The target is GIX03_14725, a nucleoid-associated protein from a Vulcanimicrobiota bacterium. The site is mostly helical: methionine-rich surfaces lie at one end, a polar loop in the middle, and a helix bearing both acidic and hydrophobic side chains at the other.

Target sequence: MNQAQMMAQMKKMQAEMARAQDELAATIVSGSAGGNAVTVEMTCDNRVKAVKLAKEAIDPDDAETLEDLLVVAINDAATKAQEASSRRMSSLTGGMRIPGLT

Starting design, a 77-residue minibinder: SDDDEEKLRIVMMIMVALNMKKQQLRQLRALAEFNEMIVARNGSKAAARRLPEAEREIAAVEAQIEALEAVLERLMS

The two are predicted to dock like this:
């Protein structure tokens, strides 16, 4: 393979990755904690779209519990976003992985 | 040749892996900043427990990015 052919394939891959990123930015996942006490909606490129609190999760005398639920719900949404992103990006190489790094 | 095709396949897989790891790193850093803010503001025990985990994950992903960039540089030289 000559250098021009290699450069063309690399540019094609960069374009495919850019398209995949655009698709992920339009894809929403949901994380939650405490049942539906806290719900976080997030794009698969890690932008939070909405946070929804059940009224029962709001206790002025116990903000720590709500904050803990928020941490769990945000991390749950982030995990789901990462999983969706990983699936989409892995599809660009036919699901192949680099041993020891994925 | 077969060697050139295998090299190209490896380069393309590294490019995808780097993109995924850099996105993962941005996400881990954002979550760490959020957890730090919550700890500083309200002393949350759940957020405080996540800080050492986030630091370890960030360091691991940073090391993986450095390793992948080094391999890519060698393949492109």
């Amino acid at each position: 393979m000559n250098q021009a052919q290699m450069m063309a394939q690399m540019k094609k891959m960069q374009a495919e990755m850019a398209r995949a990123q655009d698709e992920l930015a339009a894809t929403i996942v949901s994380g939650s904690a405490g049942g539906n006490a806290v719900t976080v909606e997030m794009t698969c490129d890690n932008r939070v779209k909405a946070v929804k609190l059940a009224k029962e999760a709001i206790d002025p005398d116990d903000a720590e519990t709500l904050e803990d639920l928020l941490v769990v719900a945000i991390n749950d949404a982030a995990t789901k976003a990462q999983e969706a992103s990983s699936r989409r990006m892995s599809s660009l190489t036919g699901g192949m992985r680099i041993p020891g790094l994925t | 040749s077969d060697d050139d095709e295998e090299k190209l396949r490896i380069v393309m897989m590294i490019m995808v892996a780097l993109n995924m790891k850099k996105q993962q790193l941005r996400q881990l850093r954002a979550l760490a900043e959020f957890n730090e803010m919550i700890v500083a503001r309200n002393g949350s025990k759940a957020a405080a427990r996540r800080l050492p985990e986030a630091e370890r994950e960030i360091a691991a992903v940073e090391a993986q990015i450095e390793a992948l960039e080094a391999v890519l540089e060698r393949l492109m030289s």

The binder has two helices and lays the first along the site. All structures and binding changes here are computed predictions, with no measurement to confirm them. Each mutant is made from the working design, the best so far, and compared with it.

What does D4T+I14V do, early in the binder's first helix?

Result: Predicted binding is essentially unchanged, so the starting design stays. Thr4 rests against target Met1, which Asp4 only grazed, while the shorter Val14 loses Ile14's contact with target Ile98. These small changes may offset each other, or neither may matter much.

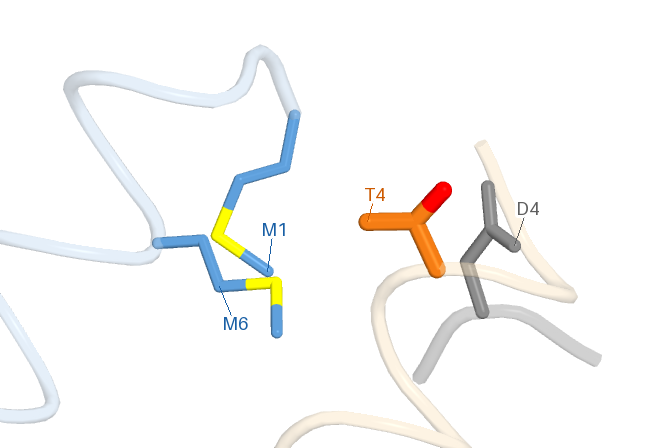
D4T beside target Met1 and Met6, with the old side chain gray, the new one orange and target residues blue. Only one of the repeated predictions is pictured each time, with dashes for its possible hydrogen bonds; some don't hold up in repeat predictions, and the text doesn't count them.

How does N19Y fare, midway along the first helix?

Result: It is predicted to strengthen binding greatly and becomes the working design. Asn19 touched target Met17 and hydrogen-bonded to Gln21. Tyr19 gives up that bond but lies against both residues and reaches target Met89. A broad aromatic ring plausibly suits these flexible methionines better than a small amide. The pose also shifts, bringing binder Met12 onto target Leu92, so the gain may not all be local.

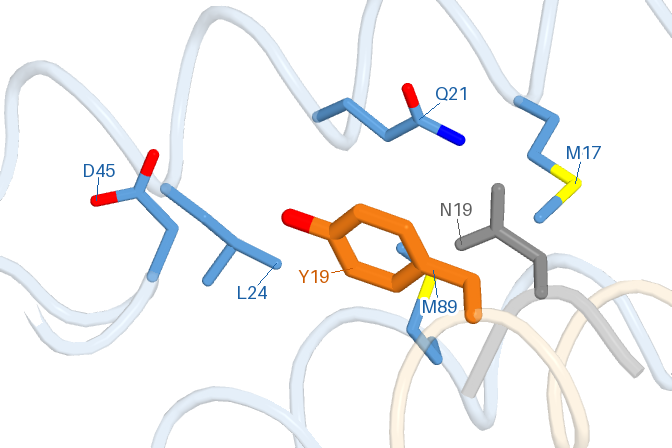
N19Y with target Met17, Gln21 and Met89.

What about M20F+A46I, with one substitution in each helix?

Result: No real change in binding is predicted, and neither is kept. Like Met20, Phe20 touches target Ser85, Met89 and Leu101, but it exchanges Ser86 for Ile98. Ala46 only brushed target Glu64 and Asp68, and Ile46 finds no lasting partner, as might be expected of a hydrophobic group near acids.

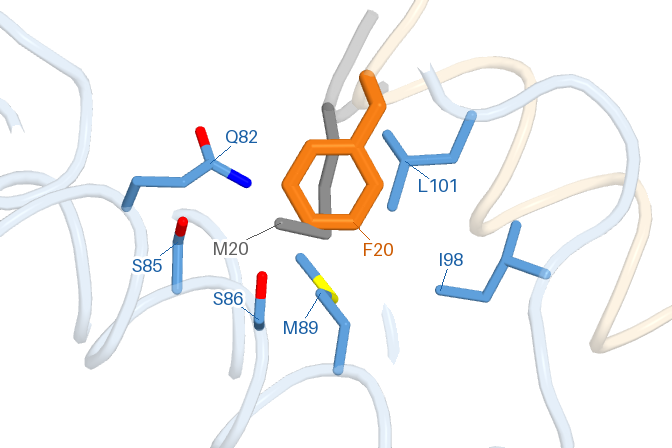
M20F with target Ser85, Ser86, Met89, Ile98 and Leu101.

And R9W+M20F, both in the first helix?

Result: This mutant is predicted to weaken binding. Trp9 settles on target Met96, which Arg9 hardly reached, and Phe20 retains the methionine's partners. However, binder Met13 loses target Met96 and Pro99. The tryptophan may displace an existing contact, although the pair does not isolate the cause.

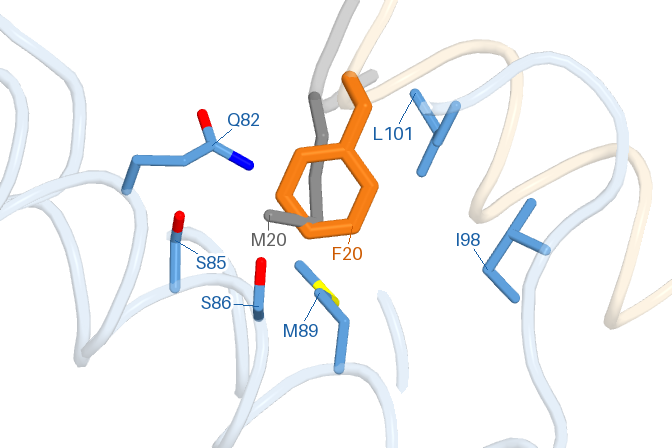
M20F with target Ser85, Ser86, Met89 and Leu101.

What happens with N42K+R50W, on either side of the binder's turn?

Result: The pair is predicted to weaken binding sharply. Lys42 replaces Asn42's hydrogen bond to target Glu67 with a salt bridge. Trp50 touches target Asn75 but forfeits Arg50's salt bridge to Asp68 and its contact with Val71. The new charge pair may not make up for what the arginine supplied.

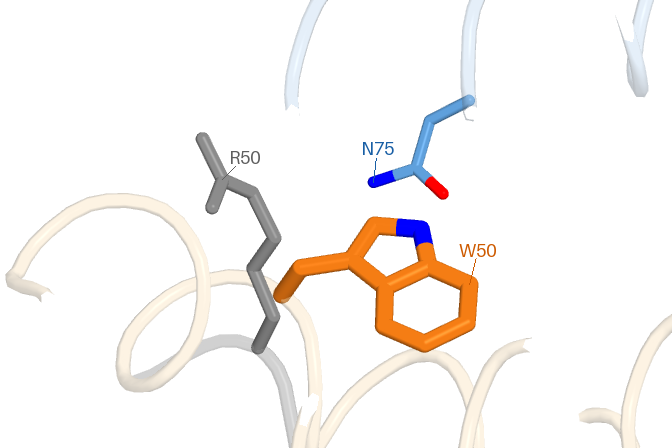
R50W near target Asn75, with the old binder overlaid on the new pose.

What is the effect of F34I, late in the first helix?

Result: The substitution is predicted to weaken binding. Phe34 rested on target Val71, whereas Ile34 only skims Ile74. Both side chains are hydrophobic, so the ring's reach and shape probably make the difference.

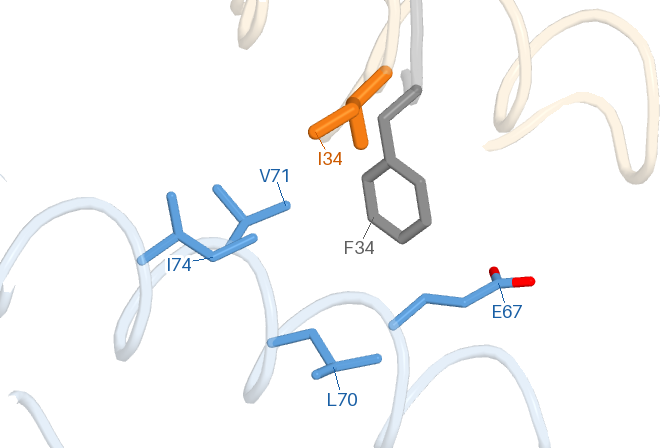
F34I with target Val71 and Ile74.

How does V16F+Q24Y play out in the middle of the first helix?

Result: It is predicted to weaken binding considerably. Val16 fitted among target Met17, Met89 and Ile98. Phe16 loses Ile98 and adds Ala20, Gln21 and Leu92, while Tyr24 covers target Asn46, Ala78 and Gln82, where the glutamine only grazed Asn46. But the pose shifts, and binder Met12 and Met13 lose partners. The added bulk may push the helix out of its seat.

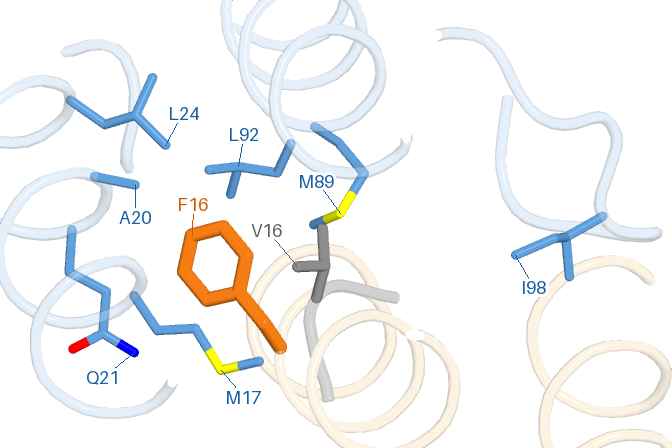
V16F with target Met17, Ala20, Gln21, Met89, Leu92 and Ile98.

What does V16M+K45R do, with a substitution in each helix?

Result: This mutant is predicted to weaken binding severely. No reliable bound structure emerges, so there are no new contacts to read. Lys45 had no stable partner and arginine preserves its charge, which casts suspicion on lengthening the well-packed Val16.

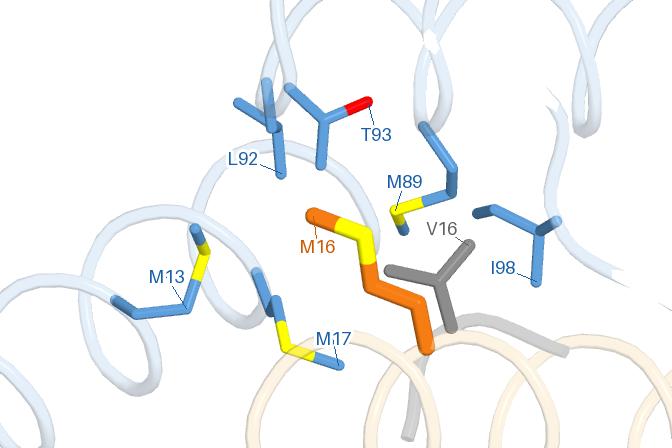
V16M with target Met13, Met17, Met89 and Ile98.

How about I38Y, near the end of the first helix?

Result: It is predicted to weaken binding substantially. Ile38 leaned on target Glu67, but Tyr38 makes no lasting contact, and farther away binder Met20 loses target Ser85 and Ser86. A compact hydrophobic side chain seems to help seat this end of the helix.

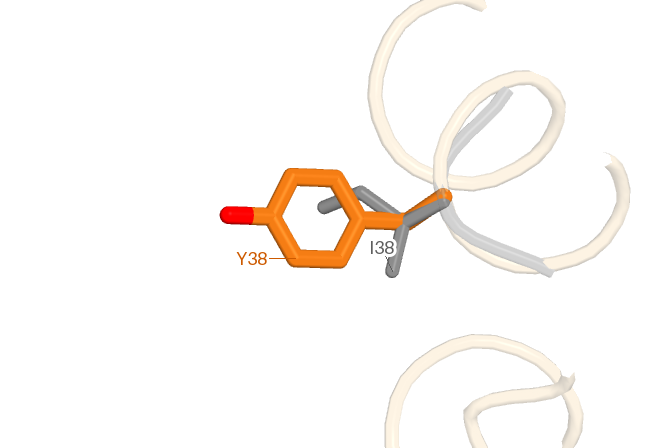
I38Y, with the old binder overlaid on the new pose and no target residue near enough to draw.

What follows from Y19K+F34N, two polar substitutions in the first helix?

Result: Together they are predicted to weaken binding drastically, and the binder cannot be placed with confidence. Tyr19 had covered target Met17, Gln21 and Met89, and Phe34 had covered Val71. Replacing both rings with polar groups probably removes support at two separate hydrophobic patches.

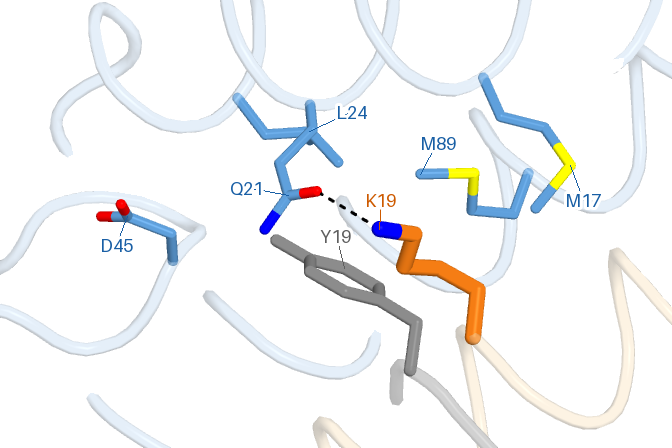
Y19K with target Met17, Gln21 and Met89.

What of I38P+R50Q, flanking the turn?

Result: The pair is predicted to weaken binding by a wide margin. Pro38 loses the contact with target Glu67, and Gln50 keeps neither the Asp68 salt bridge nor the packing against Val71. Proline also tends to disrupt helices, so either substitution could be responsible.

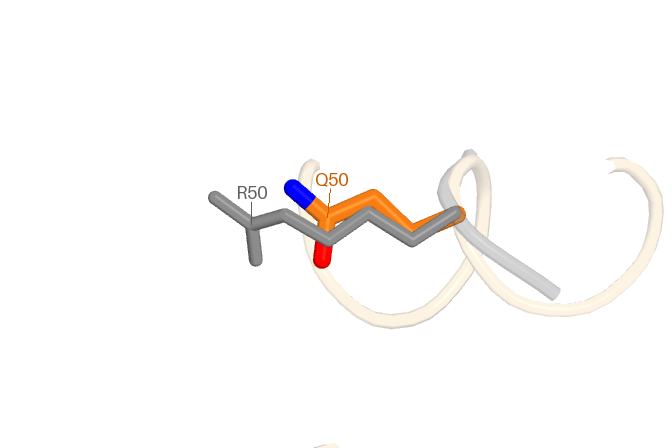
R50Q, with the old binder overlaid on the new pose and no target residue within drawing range.

How does M15L+N42F compare, at well-separated points on the first helix?

Result: It is predicted to weaken binding. Leu15 scarcely reaches target Met17, which the longer Met15 packed against. Phe42 cannot reproduce Asn42's hydrogen bond to target Glu67 and finds no other partner. Both losses could contribute.

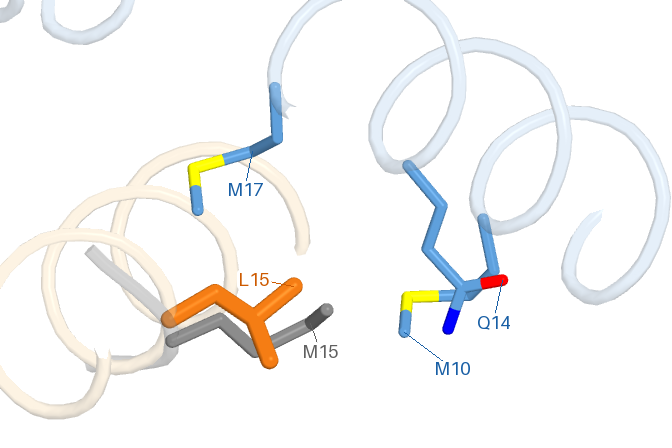
M15L with target Met10, Gln14 and Met17.

What does M12F+A30M bring to the first helix?

Result: This mutant is predicted to strengthen binding and becomes the working design. Phe12 keeps Met12's contacts with target Met13 and Leu92 and adds Met17. Met30 reaches target Met42, where Ala30 had no partner. Binder Gln23 and Arg26 also gain contacts with target Asn46. Both substitutions plausibly bury more hydrophobic surface, but their shares cannot be separated.

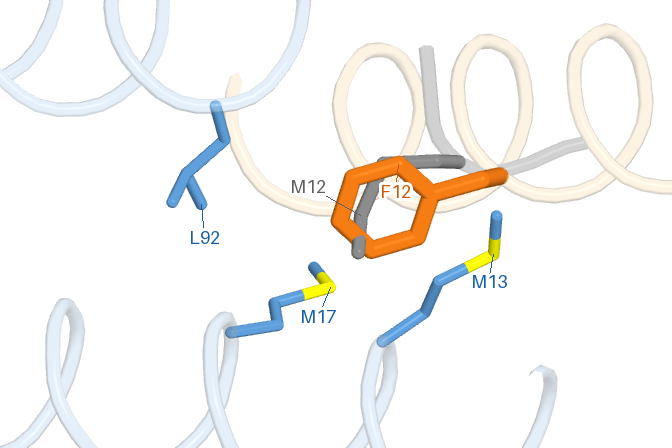
M12F with target Met13, Met17 and Leu92.

What happens with V16F+I38E, in the middle and near the end of that helix?

Result: They are predicted to weaken binding markedly. Val16 now touches target Met89 and Thr93, and Phe16 retains only Met89. Glu38 still meets target Glu67, as Ile38 did, but puts two negative charges close together. Repulsion and a poorer fit at binder position 16 are both plausible costs.

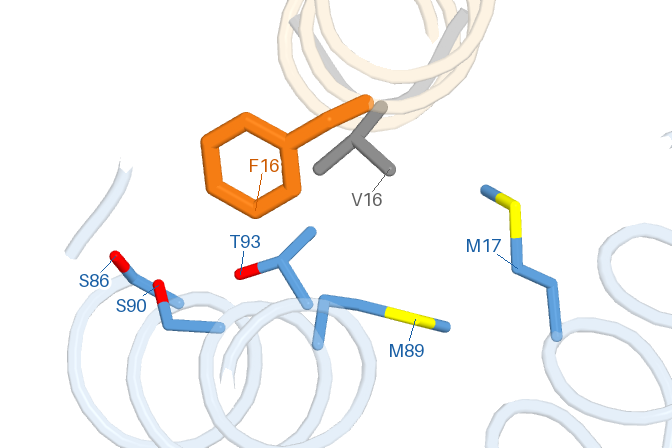
V16F with target Met17, Met89 and Thr93.

What if F12M+M15F moves the aromatic ring one helical turn along?

Result: The swap is predicted to weaken binding. Met12 keeps the ring's partners, target Met13, Met17 and Leu92, while Phe15 turns to target Met10 and abandons Met15's contact with Met17. Binder Gln23 and Gln27 also lose hydrogen bonds to target Asn46, suggesting that the effect travels along the helix.

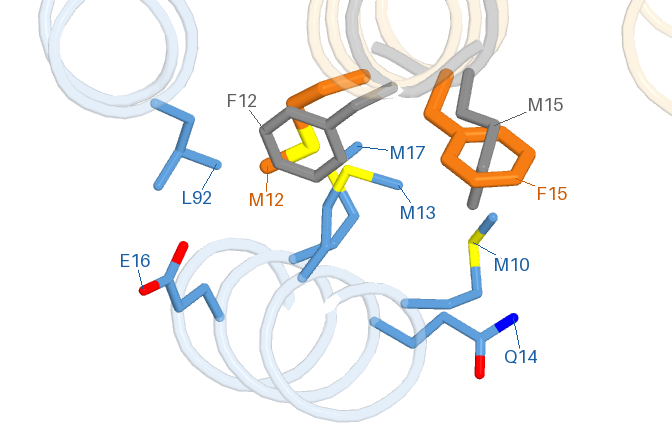
F12M+M15F with target Met10, Met13, Met17 and Leu92.

How does Y19I+R26L fare in the center of the first helix?

Result: It is predicted to weaken binding greatly. Ile19 holds target Met17, Gln21 and Met89 but falls short of Leu24, which Tyr19 now reaches. Leu26 loses Arg26's hydrogen bond to the backbone of target Asp45 and its packing against Asn46. Removing a like charge from beside target Arg47 apparently does not compensate.

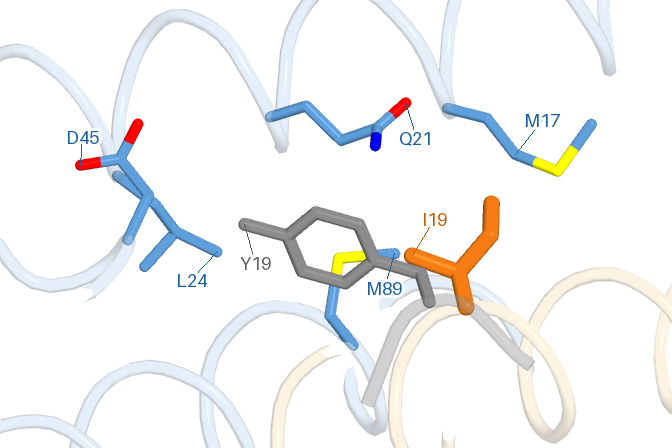
Y19I with target Met17, Gln21, Leu24 and Met89.

What do the charged side chains of Q24R+N35E do in the first helix?

Result: The pair is predicted to strengthen binding and is carried into the working design. Neither Gln24 nor Arg24 has a stable target partner, and Glu35 only grazes target Val71, as Asn35 did. Binder Met30 moves from target Met42 to Val48. These contacts do not explain the gain.

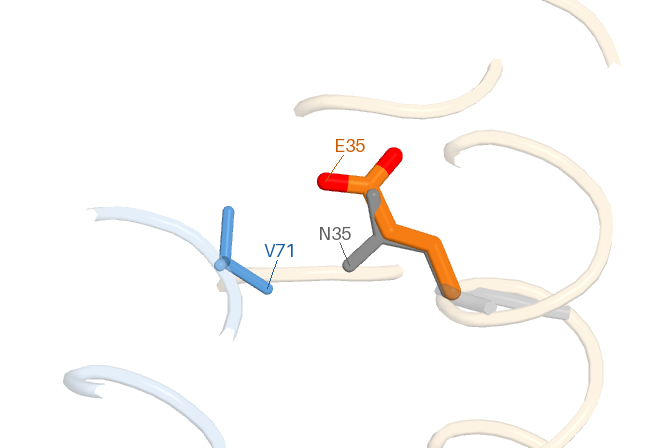
N35E beside target Val71.

What does M20F do alone, midway along the first helix?

Result: It is predicted to weaken binding sharply. Phe20 touches target Ser85, Ser86 and Met89, just as Met20 did, yet binder Met13 loses target Thr93 and Met96, and binder Gln23 loses a backbone hydrogen bond to target Asn46. The rigid ring may unsettle its neighbors. Since M20F+A46I was neutral in an earlier design, the cost seems to depend on context.

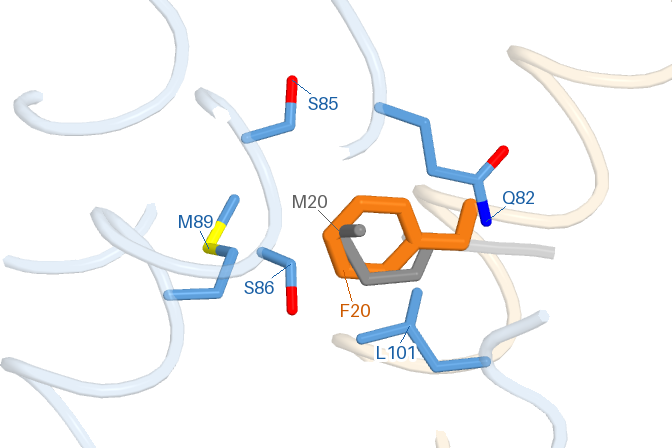
M20F with target Ser85, Ser86 and Met89.

And R9W+A17K, in the early half of the first helix?

Result: Binding is predicted to stay about level, and the working design stands. Trp9 keeps Arg9's contact with target Met96 and adds target Met13, while Lys17, like Ala17, has no stable partner. Binder Met30 loses target Val48. The extra aromatic contact brings no evident net benefit.

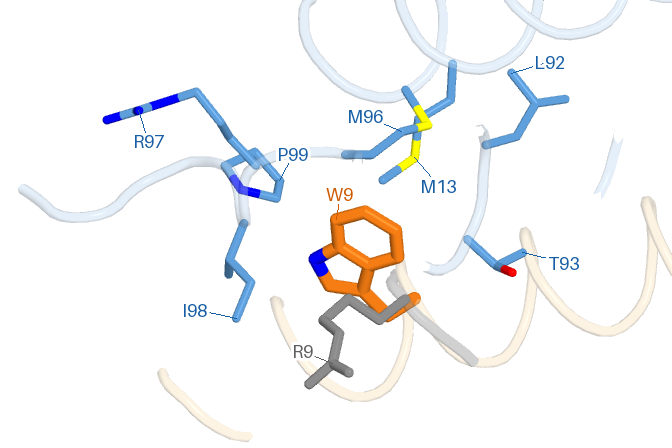
R9W with target Met13 and Met96.

The best design overall carries M12F+N19Y+Q24R+A30M+N35E. It is predicted to bind much more strongly than the starting design, with a confidently modelled interface.

Final sequence: SDDDEEKLRIVFMIMVALYMKKQRLRQLRMLAEFEEMIVARNGSKAAARRLPEAEREIAAVEAQIEALEAVLERLMS

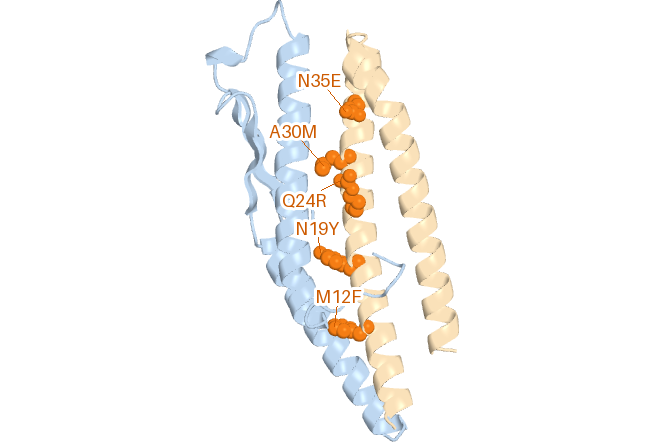
The final complex, with the target pale blue, the binder pale orange and side chains that differ from the start as orange spheres.

What does this target want from a binder? The predictions favor a long helix with hydrophobic side chains of the right shape against the target's methionines. The clearest preference is for binder Tyr19, spanning target Met17, Gln21, Leu24 and Met89. Around it, they favor binder Phe12, compact Val16 and flexible Met15 and Met20, although the evidence at positions 12, 15 and 16 comes only from paired substitutions.

At the target's polar loop, the favored design offers hydrogen bonds to Asn46 from binder Gln23, Arg26 and Gln27, with binder Met30 reaching target Val48. Farther along, the predictions favor binder Phe34 and Arg50 against target Val71, and binder Ile38 and a hydrogen-bonding Asn42 at target Glu67. Binder Arg24 and Glu35 are favored as a pair, for no clear structural reason.

The predictions argue against enlarging binder Val16 or Met20, removing the rings at 19 and 34, replacing Ile38 with tyrosine, proline or an acid, and giving up the charge at 50. Added bulk looks useful only where it reaches new target surface while leaving the rest of the helix well seated.